Designing a minibinder against the thioesterase YigI

The site on the medium/long-chain acyl-CoA thioesterase YigI posed a mixed chemical problem. A binder had to cover hydrophobic side chains on a sheet, accommodate the charged residues beside them, and find partners for the backbone of a strand and of the C-terminal tail. All structures and outcomes here were computed rather than measured, with each change judged by how a predictive model rated the interface.

Target sequence: MDQTLSDERIAFLRSDYEQGFIRYCGFRADKITPGRFTSRVKIDDHHRQQDGFIHAGVMATMADHTAGYSAFTVVDDTFQILSIEFKINFLKPAFGAGLACESTVIRKGRQILVAESEVYDLRDKERVLAAKATVTLMAVPKETLVQQSK

Starting binder, 75 residues: GEYVQHVSLGELQEAVYRMKAEGASDDDVETALEVLERLIDFFEEVLEDGVEDDYADTIERALDTLKSLYDFLAN

The two are predicted to dock like this:
Amino acid sequence: MDQTLSDERIAFLRSDYEQGFIRYCGFRADKITPGRFTSRVKIDDHHRQQDGFIHAGVMATMADHTAGYSAFTVVDDTFQILSIEFKINFLKPAFGAGLACESTVIRKGRQILVAESEVYDLRDKERVLAAKATVTLMAVPKETLVQQSK
Amino acid sequence: GEYVQHVSLGELQEAVYRMKAEGASDDDVETALEVLERLIDFFEEVLEDGVEDDYADTIERALDTLKSLYDFLAN
């Protein structure tokens, strides 16, 4: 039971996930448990390229952002999470009415975490794995990123 | 307002290039340099403490990027 998330922490992460550019993209946090964070988006025309496929950038942004928040579920609130590298493979074209991303922490070190993100194209009565990413993340003390007086 | 807590190295890079291109204030530049310096110090400490060989190259590349951004912004 050493890895439980408080209701307050879950509510914070849900709200924080959906801020700024991510709110504009329409990405929403879905399920949040230790080491796992899922998200969803309803696809509108502005997510699509000229030919009707969902832009690769939409899937890449979703994969990276959701992975970062999976790492937040397994570090305490004194840390920031910095994404320092990721690799994404686009496995199948995406054109459905929605996407779902499932991110899981697969390695947790002292400062270095690795997460996998799986992005699913939501088609009528099935979901199809459209992209998979491996994301290298750094847990950085918050004071490192705060301006010090002087 | 609370800060957005997830940041990528690419976002930091974009922010530094924008500051240089648009002529950010001296105060903003100094703040950015202090943050970069603290990140550089932190990454150097991680490497000195020892990381698994599989991740050392990744951390070194990130550190090189941070140092290049510092030099670019400072000059």
């Amino acid at each position: 039971m050493d890895q439980t998330l408080s209701d307050e922490r879950i509510a914070f992460l849900r709200s924080d996930y959906e801020q700024g550019f991510i709110r504009y993209c329409g990405f929403r946090a879905d399920k949040i448990t230790p080491g796992r964070f899922t998200s969803r988006v309803k696809i509108d025309d502005h997510h699509r390229q000229q030919d009707g496929f969902i832009h690769a950038g939409v899937m890449a942004t979703m994969a990276d952002h959701t992975a970062g928040y999976s790492a937040f579920t397994v570090v305490d609130d004194t840390f920031q999470i910095l994404s320092i590298e990721f690799k994404i493979n686009f496995l199948k074209p995406a054109f459905g009415a929605g996407l779902a991303c499932e991110s899981t922490v697969i390695r947790k070190g002292r400062q270095i975490l690795v997460a996998e993100s799986e992005v699913y194209d939501l088609r009528d009565k099935e979901r199809v794995l459209a992209a998979k990413a491996t994301v290298t993340l750094m847990a950085v003390p918050k004071e490192t990123l705060v301006q010090q007086s002087k | 307002g609370e800060y957005v807590q997830h940041v990528s190295l690419g976002e930091l890079q974009e922010a530094v290039y924008r500051m240089k291109a648009e002529g950010a204030s001296d105060d903003d530049v100094e703040t950015a340099l202090e943050v970069l310096e603290r990140l550089i110090d932190f990454f150097e400490e991680v490497l000195e403490d020892g990381v698994e060989d599989d991740y050392a190259d990744t951390i070194e590349r990130a550190l090189d990027t941070l140092k290049s951004l510092y030099d670019f912004l400072a000059n």

In the starting model, the binder's N-terminal loop ran along the target strand at Ile81 to Ser83. Its second helix met target Met138, Val140 and the tail, while its third crossed Ile84, Glu85, Ile112 and Val114. The first residue named in each substitution belongs to the binder.

In trial 1, the binder bearing Ser8 to Glu was predicted to bind less strongly. Ser8 had only brushed target Asp64, Leu82 and Ser83. A longer, negative side chain may have crowded the strand or repelled Asp64, but the variant could not be placed reliably enough to tell.

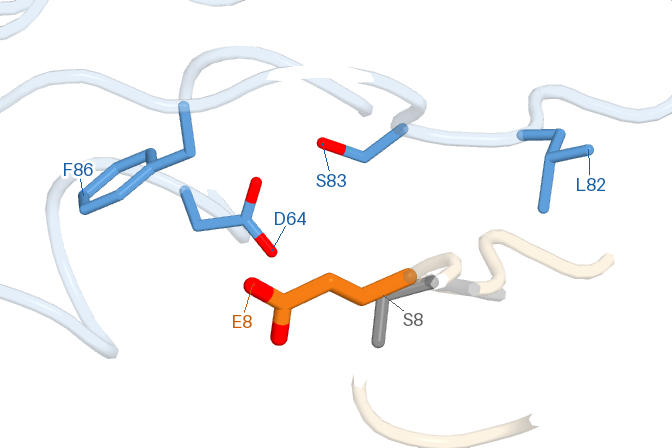
Binder Ser8 (gray, old) to Glu (orange, new), with target Asp64, Leu82, Ser83 and Phe86 in blue. Each close-up shows one of several predicted models, with close polar atoms joined by dashes; some don't hold up in repeat predictions, and the text doesn't count them.

Trial 2 combined Glu2 to Arg, Leu9 to Phe, Arg38 to Glu and Arg61 to Met, a predicted step backward from the starting design. Arg38 had hydrogen-bonded to the backbone of target Thr144 and Val146, and Arg61 had formed a salt bridge with target Glu85. Neither replacement offered the same chemistry, though no dependable complex emerged and no single substitution could be blamed.

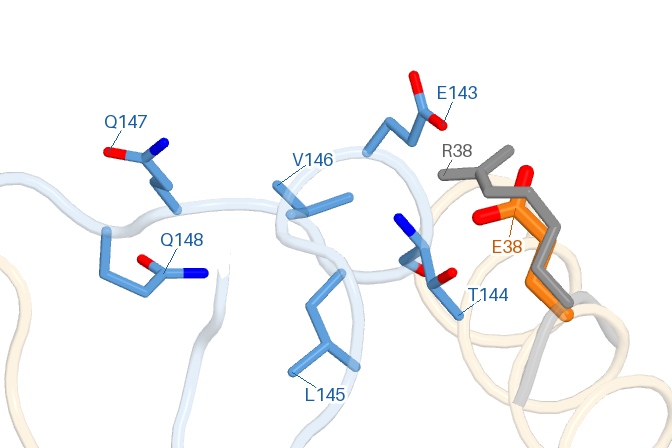
Arg38 to Glu, with target residues Glu143 through Gln148.

In trial 3, the modelled grip of the Ala56 to Arg variant neither tightened nor loosened. Neither side chain at this third-helix position kept contact with the target, so the added charge apparently had no partner there.

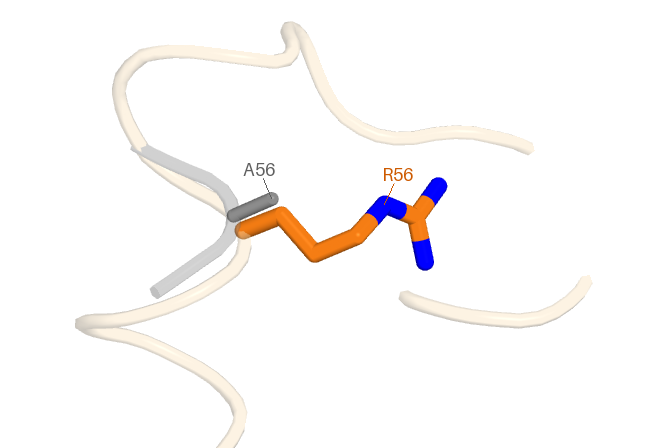
Ala56 to Arg, with no target residue near enough to draw.

Introducing Thr58 to Val in trial 4 left predicted binding steady. Valine, similar in shape but lacking the hydroxyl, still rested against target Ile84 and Glu85 while giving up the hydrogen bond to Glu85. The fit seemed to matter more than that bond.

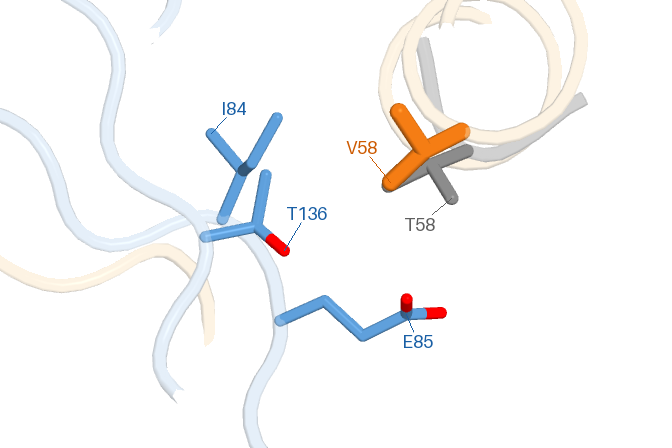
Thr58 to Val, with target Ile84, Glu85 and Thr136.

Bearing His6 to Gln in trial 5, the binder was expected to bind with about the same strength. The histidine had nestled among target Asp64, Gly68, Tyr69, Ile81 and Ser83. Glutamine kept to Tyr69 and Ile81, with a hydrogen bond from its backbone to Tyr69, suggesting that the ring's wider contacts were dispensable.

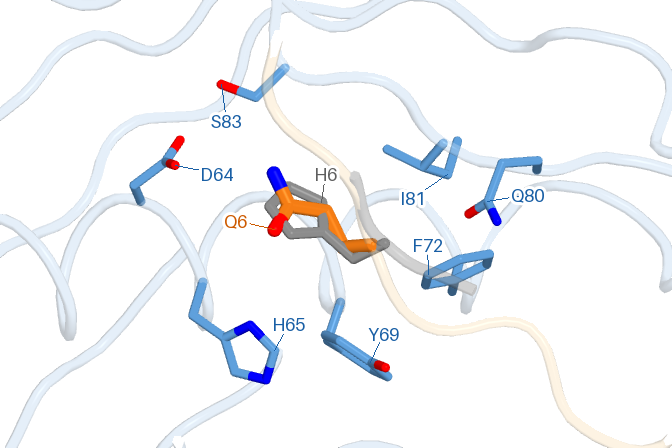
His6 to Gln, with target residues including Asp64, Tyr69, Ile81 and Ser83.

In terms of computed binding, Glu2 to Lys in trial 6 was neither a gain nor a loss. Both side chains merely grazed target Phe12, so charge seemed unimportant at this end of the loop.

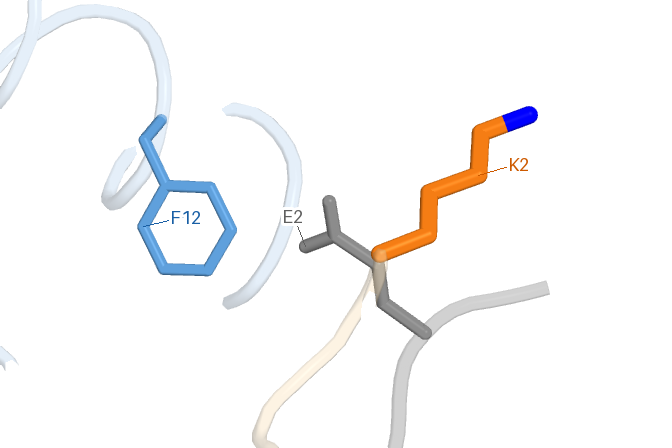
Glu2 to Lys, with target Phe12.

Trial 7 made Leu9 to His, Val35 to Asp, Phe42 to Leu and Phe43 to Val, and the predicted grip loosened. Val35 had touched target Leu145, while the phenylalanines had covered a patch including target Leu82, Ile84, Met138 and Val140. Shrinking both and putting a charge beside Leu145 plausibly weakened the hydrophobic contact, but the variant's position was uncertain.

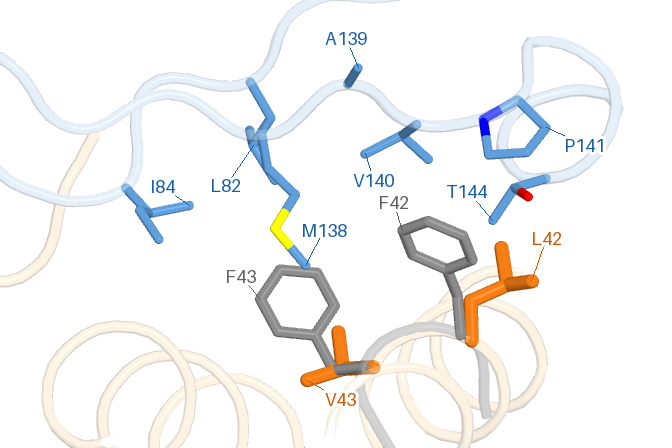
Phe42 to Leu and Phe43 to Val laid onto the earlier design's pose, with target residues including Leu82, Ile84, Met138 and Val140.

With Thr58 to Tyr in trial 8, the model gave looser binding. It found no convincing arrangement to replace threonine's fit against target Ile84 and Glu85. Since valine had been tolerated, the bulk of the ring was a likelier cause than the missing threonine hydroxyl.

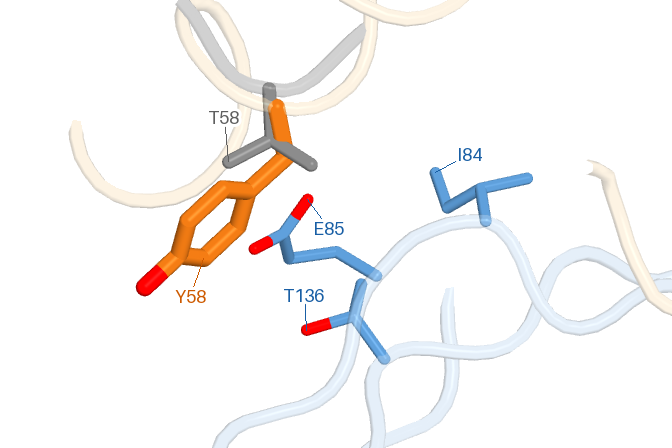
Thr58 to Tyr, with target Ile84, Glu85 and Thr136.

In trial 9, the binder bearing Leu39 to Phe, Phe42 to Lys, Val51 to Ala and Arg61 to Trp had roughly unchanged predicted strength. Lys42 made only glancing contact and Ala51 left target Ile112, but Phe39 reached beyond target Thr144 and Leu145 to Leu82 and Val140. Trp61 traded the salt bridge for contact with target Ile84, and binder Asp49 paired with target Arg110. Gains may have offset losses.

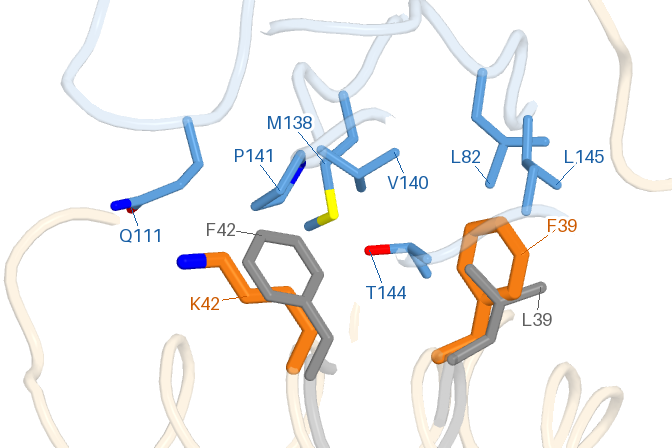
Leu39 to Phe and Phe42 to Lys, with target residues including Leu82, Met138, Val140 and Leu145.

Phe43 to Val alone, in trial 10, brought no clear gain or loss in modelled binding. Valine retained target Met138 but no longer reached Leu82 or Ile84. This substitution by itself therefore did not account for trial 7.

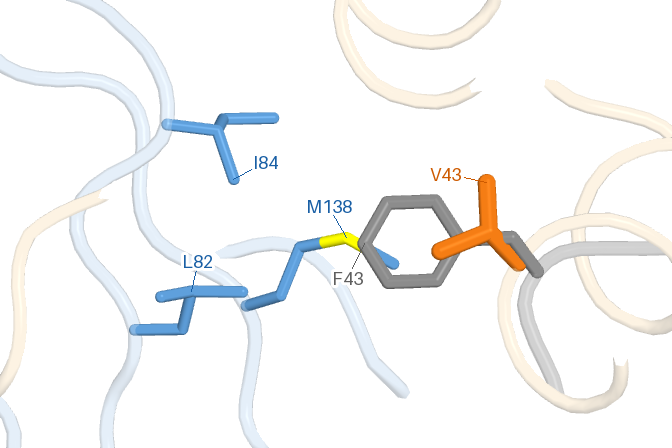
Phe43 to Val, with target Leu82, Ile84 and Met138.

In trial 11, the predicted grip of the Thr31 to Asn variant tightened. Threonine, in the second helix, had simply lain against target Gln147. Asparagine kept that contact and added a hydrogen bond, a natural pairing between amides and a plausible source of the gain. This became the best design so far and the basis for further substitutions.

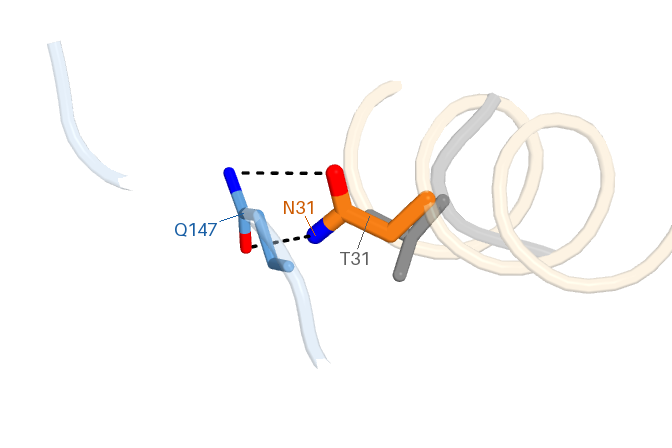
Thr31 to Asn, with target Gln147.

Introducing Gln5 to Tyr, Asn31 to Leu, Phe42 to Tyr and Thr58 to Phe in trial 12 gave far looser predicted binding, with no trustworthy complex. Gln5 had hydrogen-bonded to the backbone of target Asp16, and leucine could not reproduce Asn31's bond to target Gln147. A ring at position 58 recalled trial 8, but its share of the loss was not isolated.

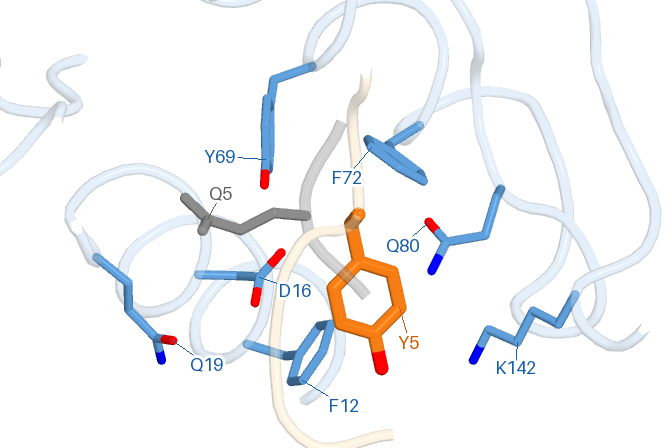
Gln5 to Tyr, with target residues including Phe12, Asp16, Tyr69 and Gln80.

Bearing Val4 to Tyr, Leu9 to Phe, Leu39 to Asn and Arg61 to Lys in trial 13, the binder was predicted to bind far less strongly. Val4 had touched target Phe12 and Lys142, Leu9 had paired its backbone with target Ser83, and Leu39 had covered target Thr144 and Leu145. Polar asparagine probably suited Leu145 poorly, though the model was too unsure of the complex to show a cause.

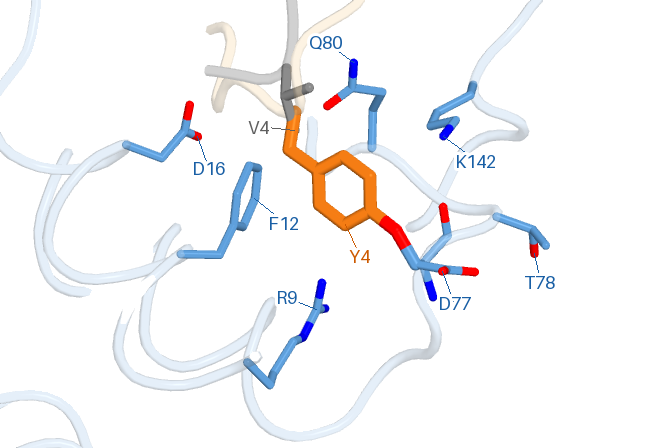
Val4 to Tyr, with target residues including Phe12, Gln80 and Lys142.

Val35 to Ile in trial 14 was about level with the best design so far in computed binding. Both branched hydrophobic side chains leaned on target Leu145, and the extra carbon found no new partner.

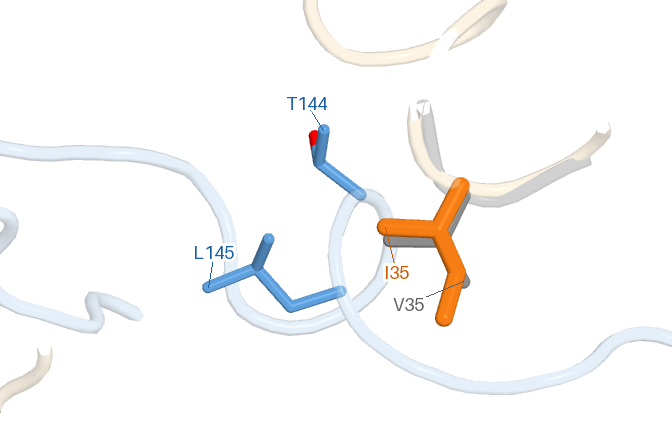
Val35 to Ile, with target Thr144 and Leu145.

In trial 15, the expected grip of the Gly1 to Ser variant did not shift appreciably. The binder's first residue had no lasting contact with the target in either form.

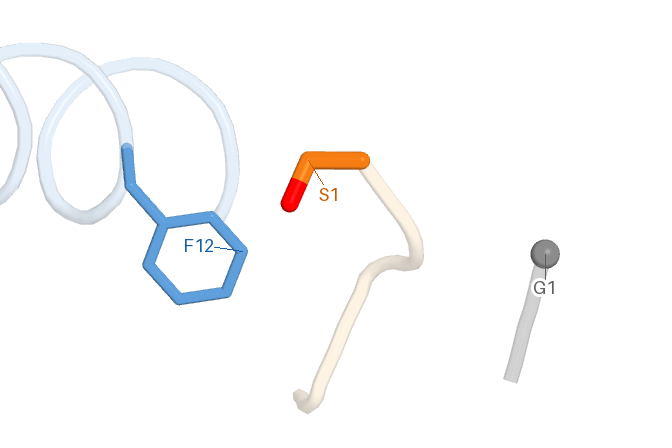
Gly1 to Ser, with the old binder laid onto the new pose and target Phe12 drawn.

With Asp49 to Glu in trial 16, predicted binding held steady. Aspartate, in the second helix, had made no persistent contact. The longer glutamate just reached target Arg110 and Gln111 but formed no salt bridge.

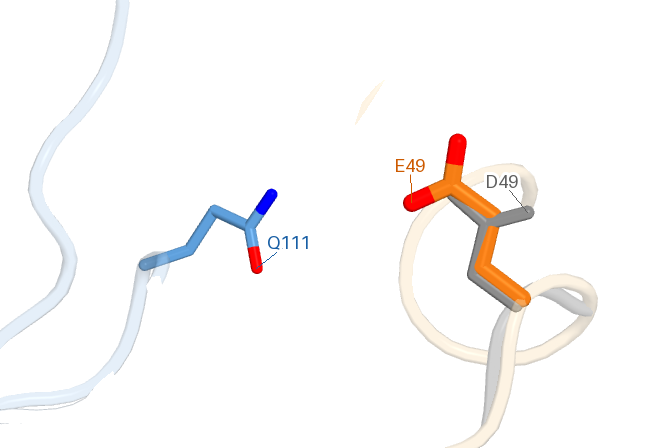
Asp49 to Glu, with target Gln111.

The binder bearing Gly50 to Ile in trial 17 bound with about the same modelled strength. Isoleucine gave this loop position a contact with target Ile112, but neighbouring binder Val51 lost its own. One hydrophobic partner apparently replaced another.

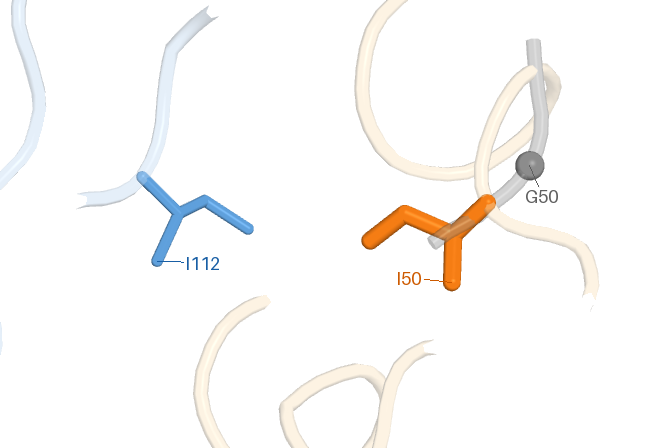
Gly50 to Ile, with target Ile112.

Trial 18 combined Val4 to Trp, His6 to Phe, Val35 to Ile and Asp54 to Glu, a large predicted improvement over the best design so far. The N-terminal loop rearranged. Position 4 left target Phe12, Gln80 and Lys142, and the tryptophan lay against target Leu145, pairing backbone to backbone with it. Binder Glu2 paired likewise with target Gln147, and binder Tyr3 hydrogen-bonded to target Lys142. Phe6 gave up histidine's contacts for a bond from its backbone to target Gln80. Ile35 extended from Leu145 to target Val146 and Gln147, while position 54 still had no stable contact.

The loop's strand-like pairing with the tail probably outweighed the contacts given up, including binder Val7 with target Ile81 and Leu82, and binder Asn31 with Gln147. Ile35 had been neutral alone, and no single substitution could be credited. All four were carried forward.

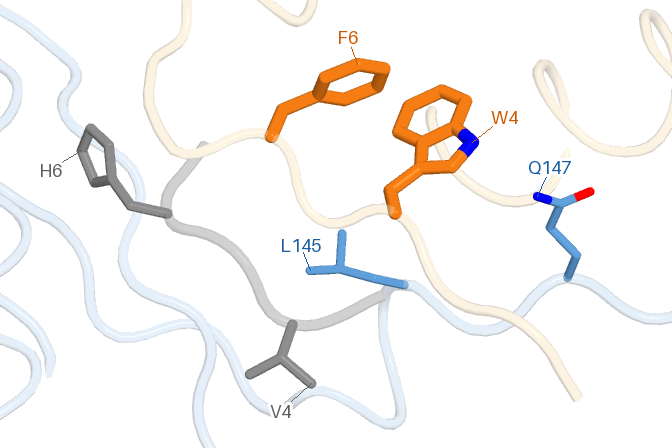
His6 to Phe and Val4 to Trp, with the old binder laid onto the new pose and target Leu145 and Gln147 drawn.

Trial 19 made Glu2 to Leu, Ser8 to Phe, Glu34 to Asp and Arg38 to Lys, and the predicted grip loosened sharply. Leu2 lost the backbone pairing with target Gln147, and binder Tyr3 let go of target Lys142 and Leu145. Lys38 only skimmed the tail, without arginine's bonds to the backbone of target Thr144 and Val146. Phe8 settled against target Asp64 and Ser83, while position 34 stayed marginal. Release of the tail seemed the likeliest explanation.

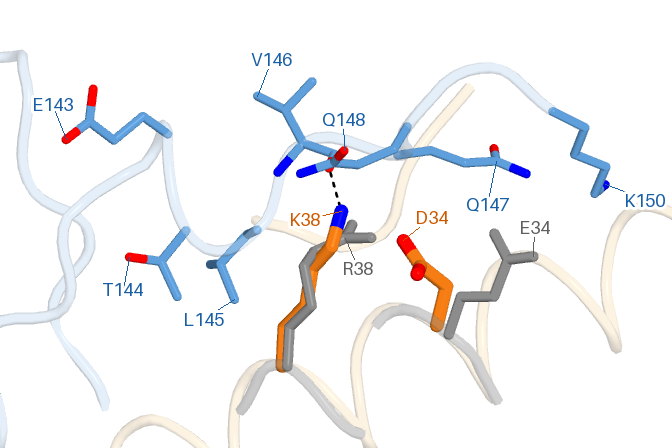
Arg38 to Lys and Glu34 to Asp, with target Glu143 through Gln148 and Lys150.

The best design overall came from trial 18, with a confidently modelled interface and far stronger predicted binding than the start. It carried Val4 to Trp, His6 to Phe, Thr31 to Asn, Val35 to Ile and Asp54 to Glu.

Final binder: GEYWQFVSLGELQEAVYRMKAEGASDDDVENALEILERLIDFFEEVLEDGVEDEYADTIERALDTLKSLYDFLAN

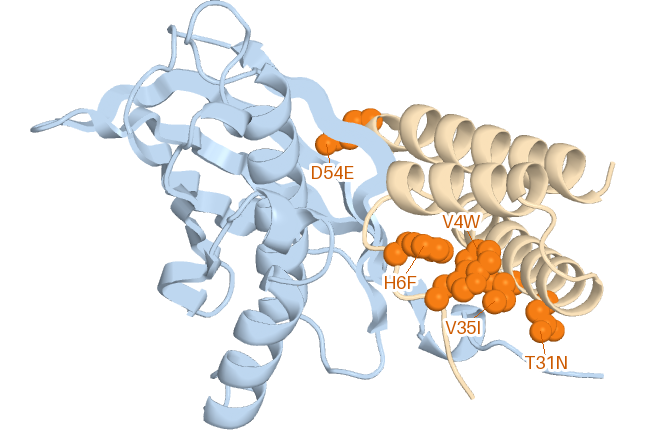
The final complex, with the target pale blue, the binder pale orange and side chains that differ from the start as orange spheres.

The predictions favoured a binder that held both the target's strand and its tail through backbone hydrogen bonds: binder positions 7 and 9 with Ser83, and positions 2 and 4 with Gln147 and Leu145. Aromatic Tyr3 and Trp4 and hydrophobic Ile35 and Leu39 gathered around target Leu145, while Arg38 bonded to the tail's backbone. Asn31 helped before the loop rearranged, but its contact did not persist.

On the sheet, the models favoured hydrophobic cover of target Ile84, Ile112, Met138 and Val140, supplied by binder Phe42, Phe43, Val46, Tyr55 and Ile59, with some latitude at 42 and 43. Position 58 suited a small branched side chain. At the rim, binder Asp49, Glu52 and Arg61 paired with target Arg110, Arg107 and Glu85 respectively, though the last bridge could be traded away alongside other changes.

The clearest things to avoid were glutamate at binder position 8 and tyrosine at 58, each predicted to weaken binding alone. Replacing Leu9 or Arg38, or making position 35 or 39 polar, always accompanied a predicted loss, but only in combinations, so those cautions were less certain.